# Reading a nanobody interface against a HypC/HybG/HupF family chaperone

The target is a bacterial HypC/HybG/HupF family hydrogenase formation chaperone.

Target sequence, numbered sequentially: MCLAIPGKIISFEHLKDSPLMAKVSFGGIVKSVCMDWLPDSQVGDYVMVHVGYAISKVDEDEAEETLRLVKEMENQLNNDLNNN

Starting nanobody, numbered the same way: QVQLVESGGGSVQAGGSLRLSCAASGNTAFILTAGWFRQGPGKEREGVASIRTRNGRTYYTDSVKGRFTISQDNAKNTIYLQMNSLKPEDTAMYFCAGSLIVLRSLGRPEFYAYWGRGTQVTVSS

Backbone model:
């Protein structure tokens, strides 16, 4: 489980007797992530995730440019496959 | 998978120059920022220089500005660090690193997903 693209916190889950969890979106794919290492995080924050844990906050502008470029690269690959 | 391999380290007298190379192999298209870090004896690892691979924008720590130049050769998947006017304080293990994030600064080590093994640079007075 390597470091990946930044994920955006979309909501928090707080169940009794369980770790603080958040739903985090990675380019539209949503996963549950443990937030115990970043308890001051808020909805809309971008985070780096490693092995199911959020380990660092990422600057909003850096995260958004990263995600834009990743999407652009994915669209180019899809266009190449579809046009051939 | 990305592998990073540094070369070009060695010993040099103060005032001298060295050029470090970092050859990248594997699935390198998603490395959006590449950089050089260094760690001296008893010190924390610190950023030295970084380059945004898609537009060539560079960043440097203050202590190396005007002396060090980071560059890239995308055809060879290689990042360079030209180190001029070397000082004993530049003595360190130098690491090449690659990030999946666009960084608008040197960034912190945890933002870099790939690391080389390091190459030693020793500058004697």
């Amino acid at each position: 489980m390597c470091l990946a693209i930044p994920g955006k916190i979309i909501s928090f889950e707080h169940l009794k007797d369980s770790p603080l969890m958040a739903k985090v979106s990675f380019g539209g794919i949503v996963k549950s992530v443990c937030m115990d290492w970043l308890p001051d995080s808020q909805v809309g924050d971008y985070v780096m995730v490693h092995v199911g844990y959020a380990i660092s906050k990422v600057d909003e502008d850096e995260a958004e440019e990263t995600l834009r470029l990743v999407k652009e690269m994915e669209n180019q690959l899809n266009n190449d496959l579809n046009n051939n | 998978q990305v592998q990073l391999v540094e070369s070009g380290g060695g010993s040099v007298q103060a005032g001298g120059s060295l050029r470090l190379s970092c050859a990248a192999s594997g699935n390198t298209a998603f490395i959006l920022t590449a950089g050089w870090f260094r760690q001296g004896p008893g010190k924390e690892r610190e950023g030295v220089a970084s380059i945004r691979t898609r537009n060539g924008r560079t960043y440097y720590t203050d202590s190396v500005k005007g002396r060090f130049t980071i560059s890239q050769d995308n055809a060879k998947n290689t990042i360079y660090l030209q180190m001029n006017s070397l000082k004993p304080e530049d003595t360190a293990m130098y690491f090449c690193a690659g990030s999946l994030i666009v960084l608008r600064s040197l960034g912190r080590p945890e933002f870099y997903a790939y690391w080389g093994r390091g190459t030693q640079v020793t500058v004697s007075s």

Structures and outcomes alike are computed: each effect comes from how a structure prediction model scores the interface, and no experiment has confirmed any of them.

## R52K + I101F + R104K

Give me a call on R52K + I101F + R104K, made in the starting nanobody: keep, cut, or indifferent?

Prediction: Cut; binding worsens. In the start, R52 (CDR2) and R104 (CDR3) form salt bridges with the target's E65, R104 also contacts E62, and I101 (CDR3) sits against P6 and M48. The variant's modelled interface is too uncertain to show what replaces these. Both lysines keep the positive charge, so the bulkier ring at 101 may be the poorer fit, though nothing here isolates it.

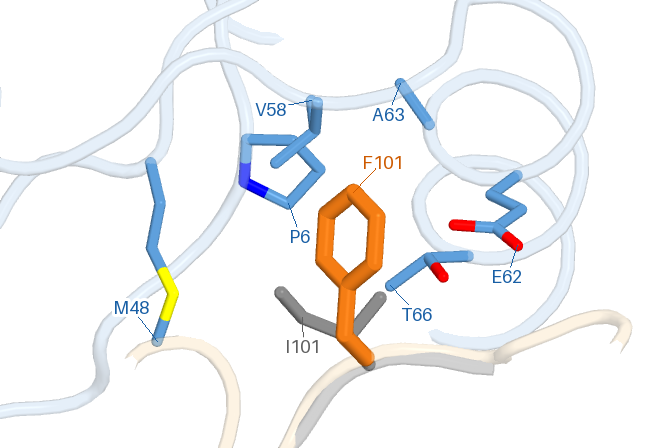
Close-up of I101F, with the old side chain in gray, the new one in orange and target residues, including P6, M48 and T66, in blue. The close-ups each come from a single predicted structure, whose polar contacts are dashed; the discussion ignores those that don't recur across predictions.

## L103Y + E110D + A113L

The start is still the best design so far. Is binding gained or reduced with L103Y + E110D + A113L?

Prediction: Reduced. All three positions are in CDR3. Before the change, L103 only grazes the target's E62, E110 hydrogen-bonds to S56, and A113 rests on L3. The new contacts can't be read with confidence. Aspartate is shorter than glutamate, so it may reach S56 less well, but the three replacements came together and share the result.

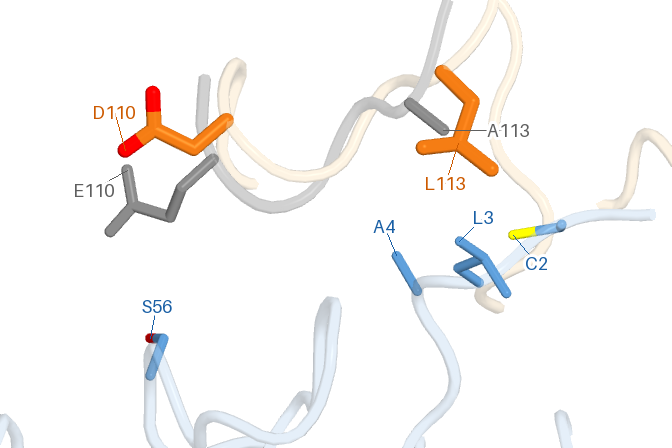
Close-up of E110D and A113L beside target residues L3, A4 and S56.

## L103F + R104D

I wonder if you could help me understand the effect of L103F + R104D, again in the start, on how well the binder recognises the target.

Prediction: Recognition suffers. R104 begins with a salt bridge to the target's E65, plus packing and a backbone hydrogen bond to E62; L103 merely brushes E62. The variant's own contacts are unresolved. A likely reason is charge: D104 would put a negative group among the target's acids, where repulsion replaces attraction. L103F may also contribute.

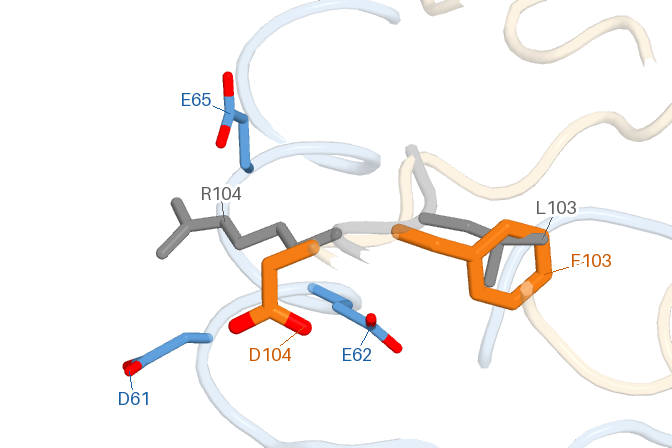
Close-up of R104D and L103F, laid onto the earlier design's pose, near target residues D61, E62 and E65.

## R52N + L103Y

Statement: R52N + L103Y would impair the start's recognition of the target. True?

Prediction: True, recognition would be impaired. R52 loses the charged side chain that pairs with the target's E65, while L103 had little contact to lose, just a light touch on E62. No dependable interface is modelled for the variant, so the contacts don't settle which replacement matters more.

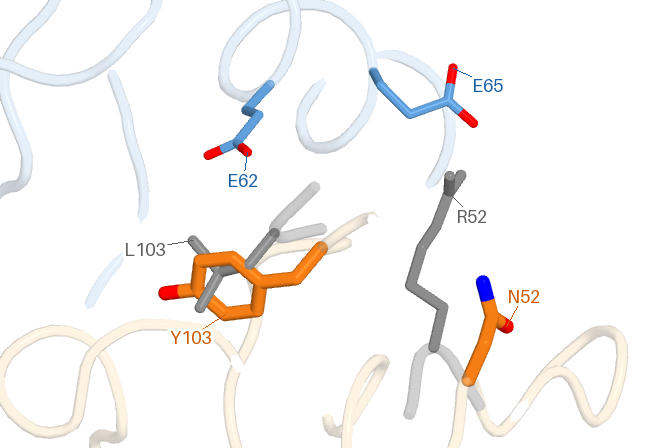
Close-up of L103Y and R52N near target residues E62 and E65.

## R54Y + L103F

With the start still the best design so far, what's the verdict on R54Y + L103F?

Prediction: Unfavourable, with weaker binding. R54 (CDR2) lies against the target's L69, on a helix, and L103 grazes E62. Tyrosine could in principle cover a nonpolar residue such as L69, so the old contacts don't explain the drop, and the new ones are too uncertain to help.

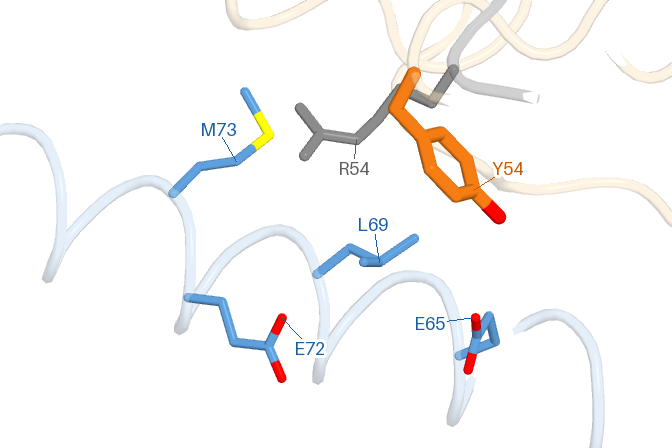
Close-up of R54Y near target residues E65, L69 and M73.

## V102H + S105N

Does the V102H + S105N variant of the start hold on to the target more tightly?

Prediction: Seemingly not; its grip loosens. V102 (CDR3) packs against the target's E65 and makes a hydrogen bond to T66 through its own backbone. S105 hardly meets E62. Histidine is larger and more polar than valine, which may disturb this snug spot, but the model gives no reliable view of the new arrangement, and S105N changed alongside it.

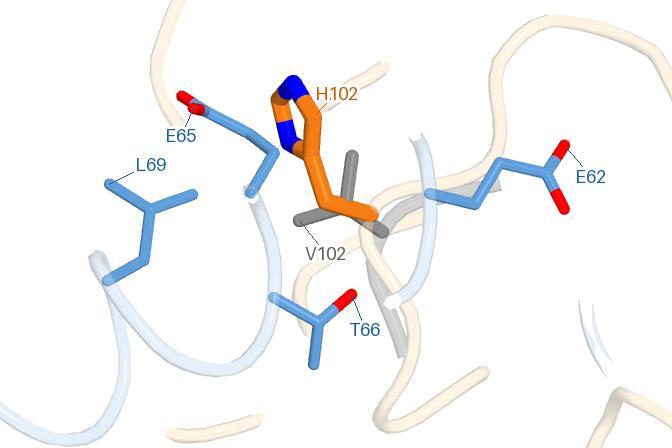
Close-up of V102H near target residues E62, E65 and T66.

## I101N + A113K

Give me a call on I101N + A113K in the start: keep, cut, or indifferent?

Prediction: Cut; binding worsens. I101 touches the target's P6 and M48, and A113 touches L3, all nonpolar residues. Both replacements are polar, and lysine is also charged, so a mismatch with these greasy neighbours is a reasonable inference. The variant's contacts remain unclear, and the two effects can't be separated.

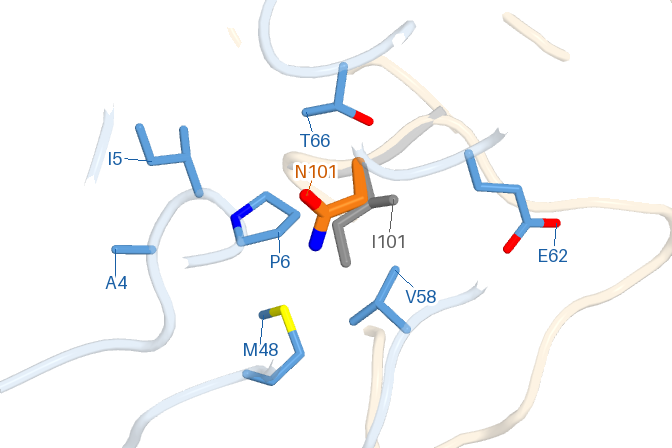
Close-up of I101N, laid onto the earlier design's pose, near target residues P6, M48 and V58.

## R54Y + L100P

Is binding gained or reduced with R54Y + L100P, made in the same start?

Prediction: Reduced. R54 covers the target's L69, and L100 (CDR3) sits on A4, in a loop. Proline is nonpolar like leucine but has a more rigid backbone, which may not suit this stretch of CDR3. That is only an inference: R54Y came with it, and the new interface is not modelled confidently.

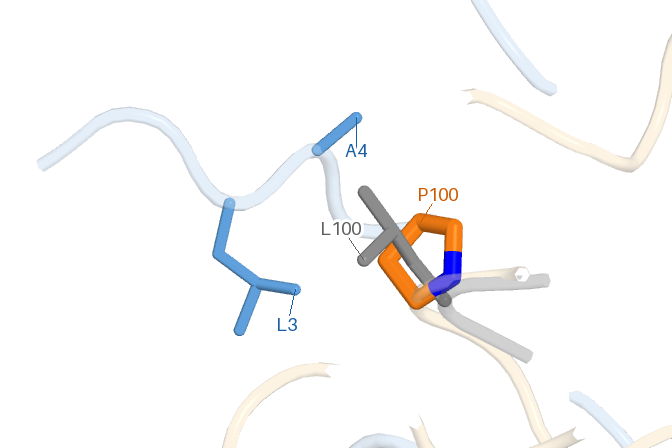
Close-up of L100P near target residues L3 and A4.

## A29L + I101M + R104K

I wonder if you could help me understand the effect of A29L + I101M + R104K on how well the start recognises the target.

Prediction: Recognition improves, and all three replacements carry forward. In CDR1, A29 only skims the target's M73, whereas L29 packs against it. M101 keeps P6 and M48 and adds V58 and T66. K104 preserves the salt bridge with E65 and both contacts with E62. Wider nonpolar coverage with the charge retained probably helps, though no single replacement can claim the gain.

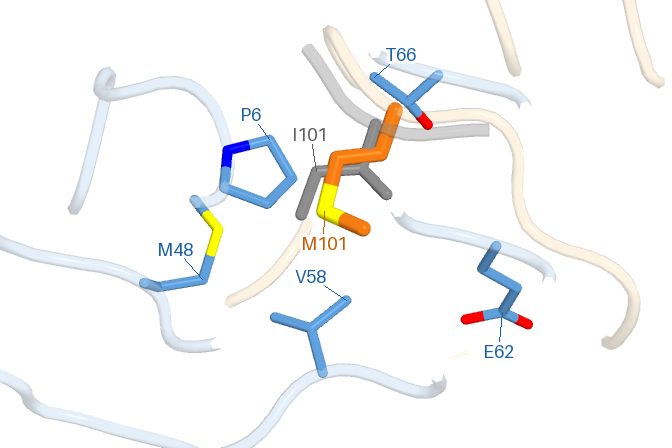
Close-up of I101M near target residues P6, M48, V58 and T66.

## F30M + R52L

The best design so far now carries L29, M101 and K104. Statement: adding F30M + R52L would impair recognition of the target. True?

Prediction: Not true; recognition would improve, and both replacements are kept. This is surprising from the direct contacts. F30 (CDR1) gives up V70 and M73, R52 gives up its salt bridge with E65, and neither new side chain has a lasting contact. L29 also loses M73, and M101 loses M48. Elsewhere, K104 gains a salt bridge with D61 and R108 gains one with E62; these added charge pairs may compensate.

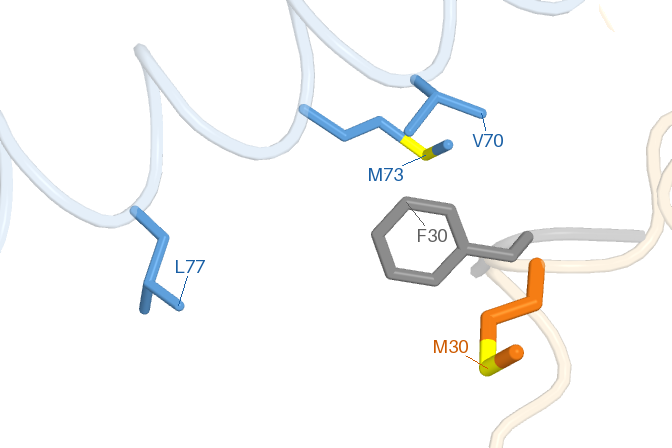
Close-up of F30M near target residues V70, M73 and L77.

## L32F + R108L + E110D

With M30 and L52 now included, what's the verdict on L32F + R108L + E110D?

Prediction: Unfavourable, with weaker binding. F32 (CDR1) keeps the target's T66, L69 and M73 and adds V70; L29 regains M73 and M30 reaches V70. Yet L108 loses the salt bridge with E62, and position 110 has only faint contacts before and after. Leucine has no charge to offer E62, which may outweigh the extra nonpolar contact, though the trio was tested together.

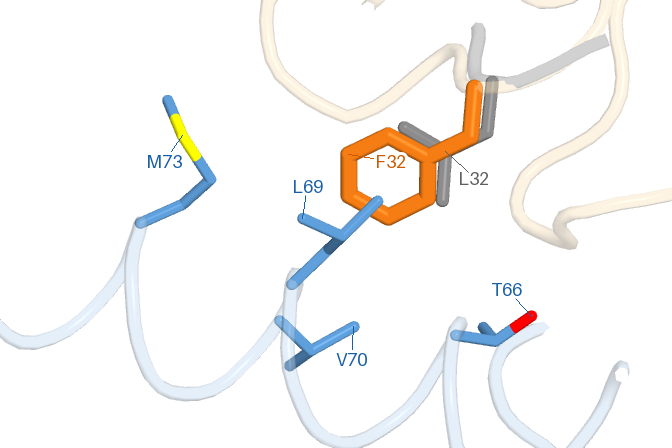
Close-up of L32F near target residues T66, L69, V70 and M73.

## L29W + R54V + F111Y

The best design so far is unchanged. Does the L29W + R54V + F111Y variant hold on to the target more tightly?

Prediction: Seemingly not; its grip loosens greatly. L29 barely meets the target's M73, R54 lies on M73, and F111 (CDR3) covers M48, S56 and V58. The variant loses any clearly modelled interface. Tyrosine adds a polar hydroxyl where phenylalanine faces largely nonpolar side chains, a possible factor, but the other two replacements may matter as much.

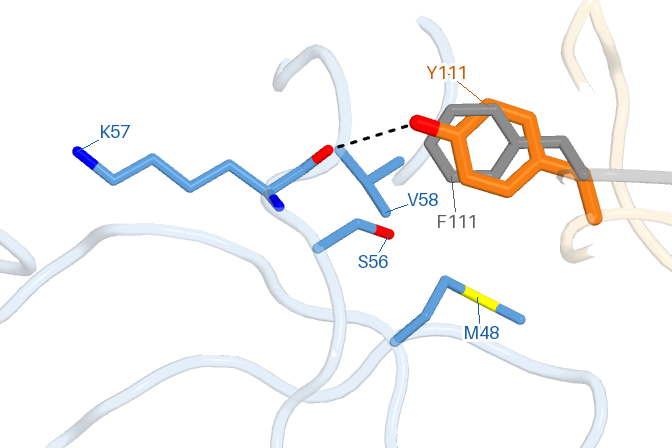
Close-up of F111Y near target residues M48, S56, K57 and V58.

## L32V + L100F + F111Y

Give me a call on L32V + L100F + F111Y in that same best design: keep, cut, or indifferent?

Prediction: Cut; binding worsens by a large margin. The smaller V32 keeps the target's L69 but drops T66 and M73. F100 leaves A4 for I5, V70 and M73. Y111 hydrogen-bonds to the backbone of K57 but retains only V58 from its earlier packing. M101 gains M48 and E62. New contacts thus appear alongside losses, and a plausible inference is that they don't make up for the disrupted packing.

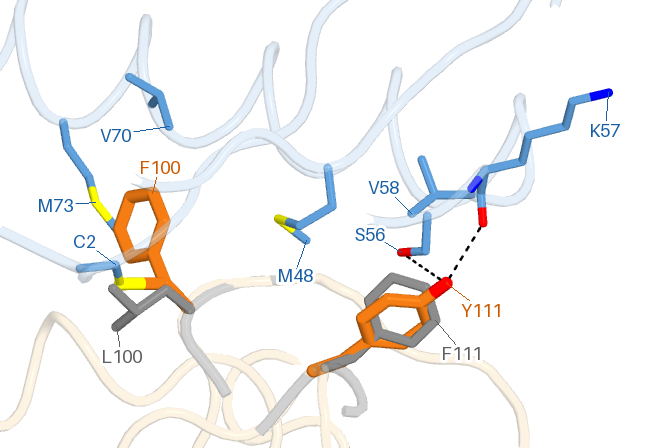
Close-up of L100F and F111Y near target residues M48, K57, V58, V70 and M73.

## M101V + V102P + K104N

Is binding gained or reduced with M101V + V102P + K104N, still from the best design so far?

Prediction: Reduced, and heavily. The binder shifts on the target. V101 swaps V58 and T66 for A4, M48 and I55; P102 leaves E65 and T66 for M48 and S56. N104 loses the salt bridges with D61 and E65, keeping a hydrogen bond to E62 and gaining others with S56 and K57. R54 now pairs with E65 but sits near the like-charged R68. Losing the positive charge at 104 is a likely contributor, not a proven sole cause.

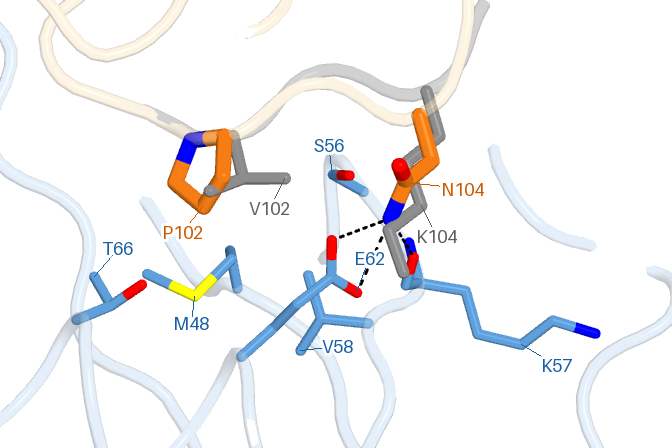
Close-up of K104N and V102P, with the old binder laid onto the new pose, near target residues S56, K57, E62 and T66.

## L29Y + L100K + F111Y

I wonder if you could help me understand the effect of L29Y + L100K + F111Y on how well the best design so far recognises the target.

Prediction: Recognition suffers badly. Y29 touches the target's M73 as lightly as L29 did, and K100 still lies on A4. Y111 keeps M48 and hydrogen-bonds to the K57 backbone, but loses S56 and V58. M101 gains M48, while R108 loses its salt bridge with E62. A charged lysine against small, nonpolar A4 may be costly, but the contacts alone don't account for so large a drop.

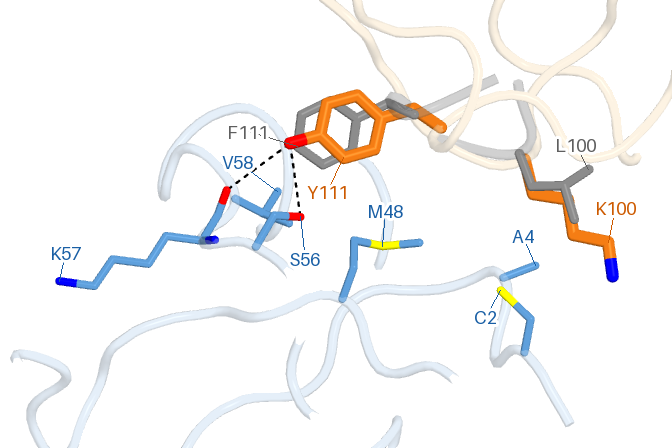
Close-up of F111Y and L100K near target residues A4, M48, K57 and V58.

## K104V + F111L

Statement: K104V + F111L would impair recognition by the best design so far. True?

Prediction: True, recognition would be severely impaired. K104 forms salt bridges with the target's D61 and E65 and also meets E62; F111 covers M48, S56 and V58. Valine cannot supply a positive charge to that acidic cluster, the likelier weakness of the pair. No trustworthy interface emerges for the variant, so the contribution of F111L stays open.

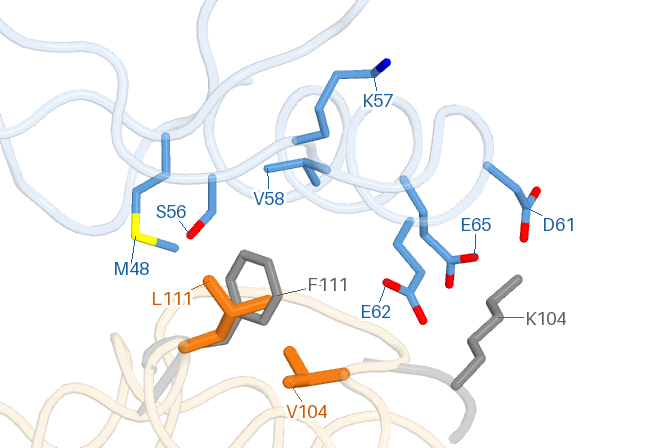
Close-up of F111L and K104V, laid onto the earlier design's pose, near target residues M48, V58, D61, E62 and E65.

## M101I + F111L

K104 remains in place. What's the verdict on M101I + F111L?

Prediction: Favourable: binding improves, and both replacements are kept. I101, the residue found in the start, holds the target's V58 and T66 and adds P6 and M48. L111 is left with slight touches on M48, S56 and K57. R108 exchanges its salt bridge with E62 for a side-chain hydrogen bond to the K57 backbone. The fuller nonpolar contact at 101 may offset what 111 gives up.

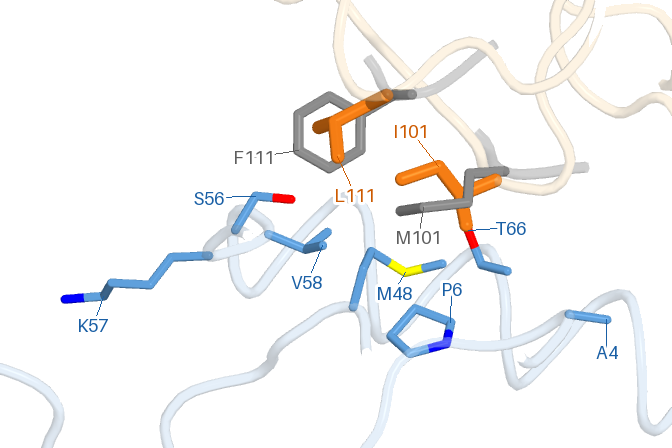
Close-up of M101I and F111L near target residues P6, M48, V58 and T66.

## R54H + V102T + K104T

The best design so far now has I101 and L111. Does the R54H + V102T + K104T variant hold on to the target more tightly?

Prediction: Seemingly not; its grip loosens greatly. H54 keeps the target's L69 but loses M73. T102 retains its earlier contacts and adds hydrogen bonds to E62 and T66. T104 still hydrogen-bonds to E62 but loses both salt bridges, and I101 loses T66. The extra hydrogen bonds evidently don't rescue the model; the missing charge at 104 is a reasonable suspect.

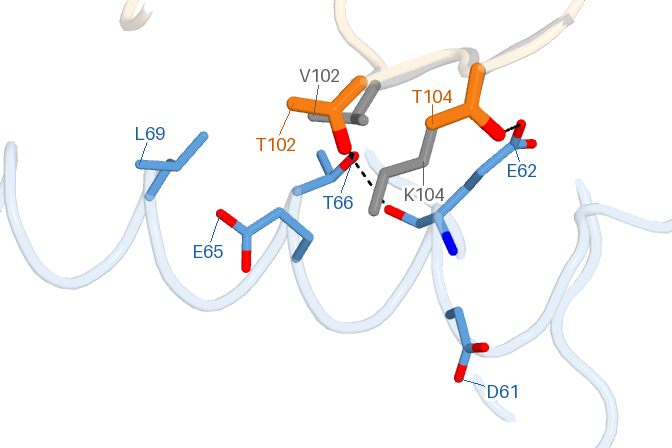
Close-up of V102T and K104T near target residues D61, E62, E65 and T66.

## M30Y + P109G

Give me a call on M30Y + P109G in the best design so far: keep, cut, or indifferent?

Prediction: Cut; binding worsens. Y30 gains the target's M73, E110 gains a hydrogen bond to S56, L111 packs against M48, and R108 recovers its salt bridge with E62 while losing its bond to the K57 backbone. Position 109 makes no steady contact either way. The contacts mostly grow, so they don't explain the decline; glycine's greater flexibility may play a part.

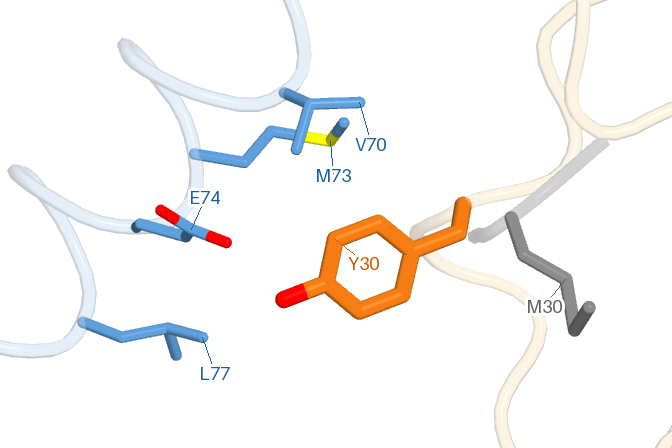
Close-up of M30Y near target residues V70, M73 and E74.

## The best design overall

The best design overall is the one holding A29L + F30M + R52L + R104K + F111L, with isoleucine back at 101. It is predicted to bind far better than the start, with moderate confidence in its modelled interface.

Final nanobody sequence: QVQLVESGGGSVQAGGSLRLSCAASGNTLMILTAGWFRQGPGKEREGVASILTRNGRTYYTDSVKGRFTISQDNAKNTIYLQMNSLKPEDTAMYFCAGSLIVLKSLGRPELYAYWGRGTQVTVSS

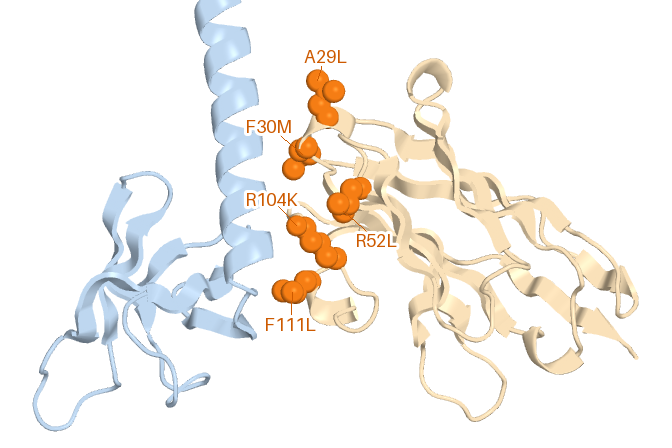
The whole final complex, with the target in pale blue, the binder in pale orange and the side chains that differ from the start as orange spheres.

## What this target wants from a binder

The predictions favor a nonpolar patch flanked by positive charge. Position 101 is central: isoleucine or methionine suits the target's P6, M48, V58 and T66, while variants with phenylalanine, asparagine or valine there all fare worse. L32 on T66 and L69, L100 on A4, and V102 beside E65 and T66 are also best left alone, since every variant changing them loses ground.

Position 104 needs a positive side chain facing D61, E62 and E65. Lysine appears in every improved design, whereas aspartate, asparagine, valine and threonine appear only in weaker ones. Arginine at 54, over L69 and M73, and at 108, near E62 and K57, also looks worth keeping.

Some contacts seem expendable. M30 and L52 touch nothing steadily, yet arrive with an improvement. Leucine at 111 is accepted alongside M101I, but tyrosine there appears only in much weaker variants. Aromatic residues at 29 or 103 are likewise best avoided, as are E110D and changes to A113.

Every variant combined replacements, so these are leanings for each position, not isolated effects. Counting contacts is not enough either: several variants gain them and are still predicted to bind less well.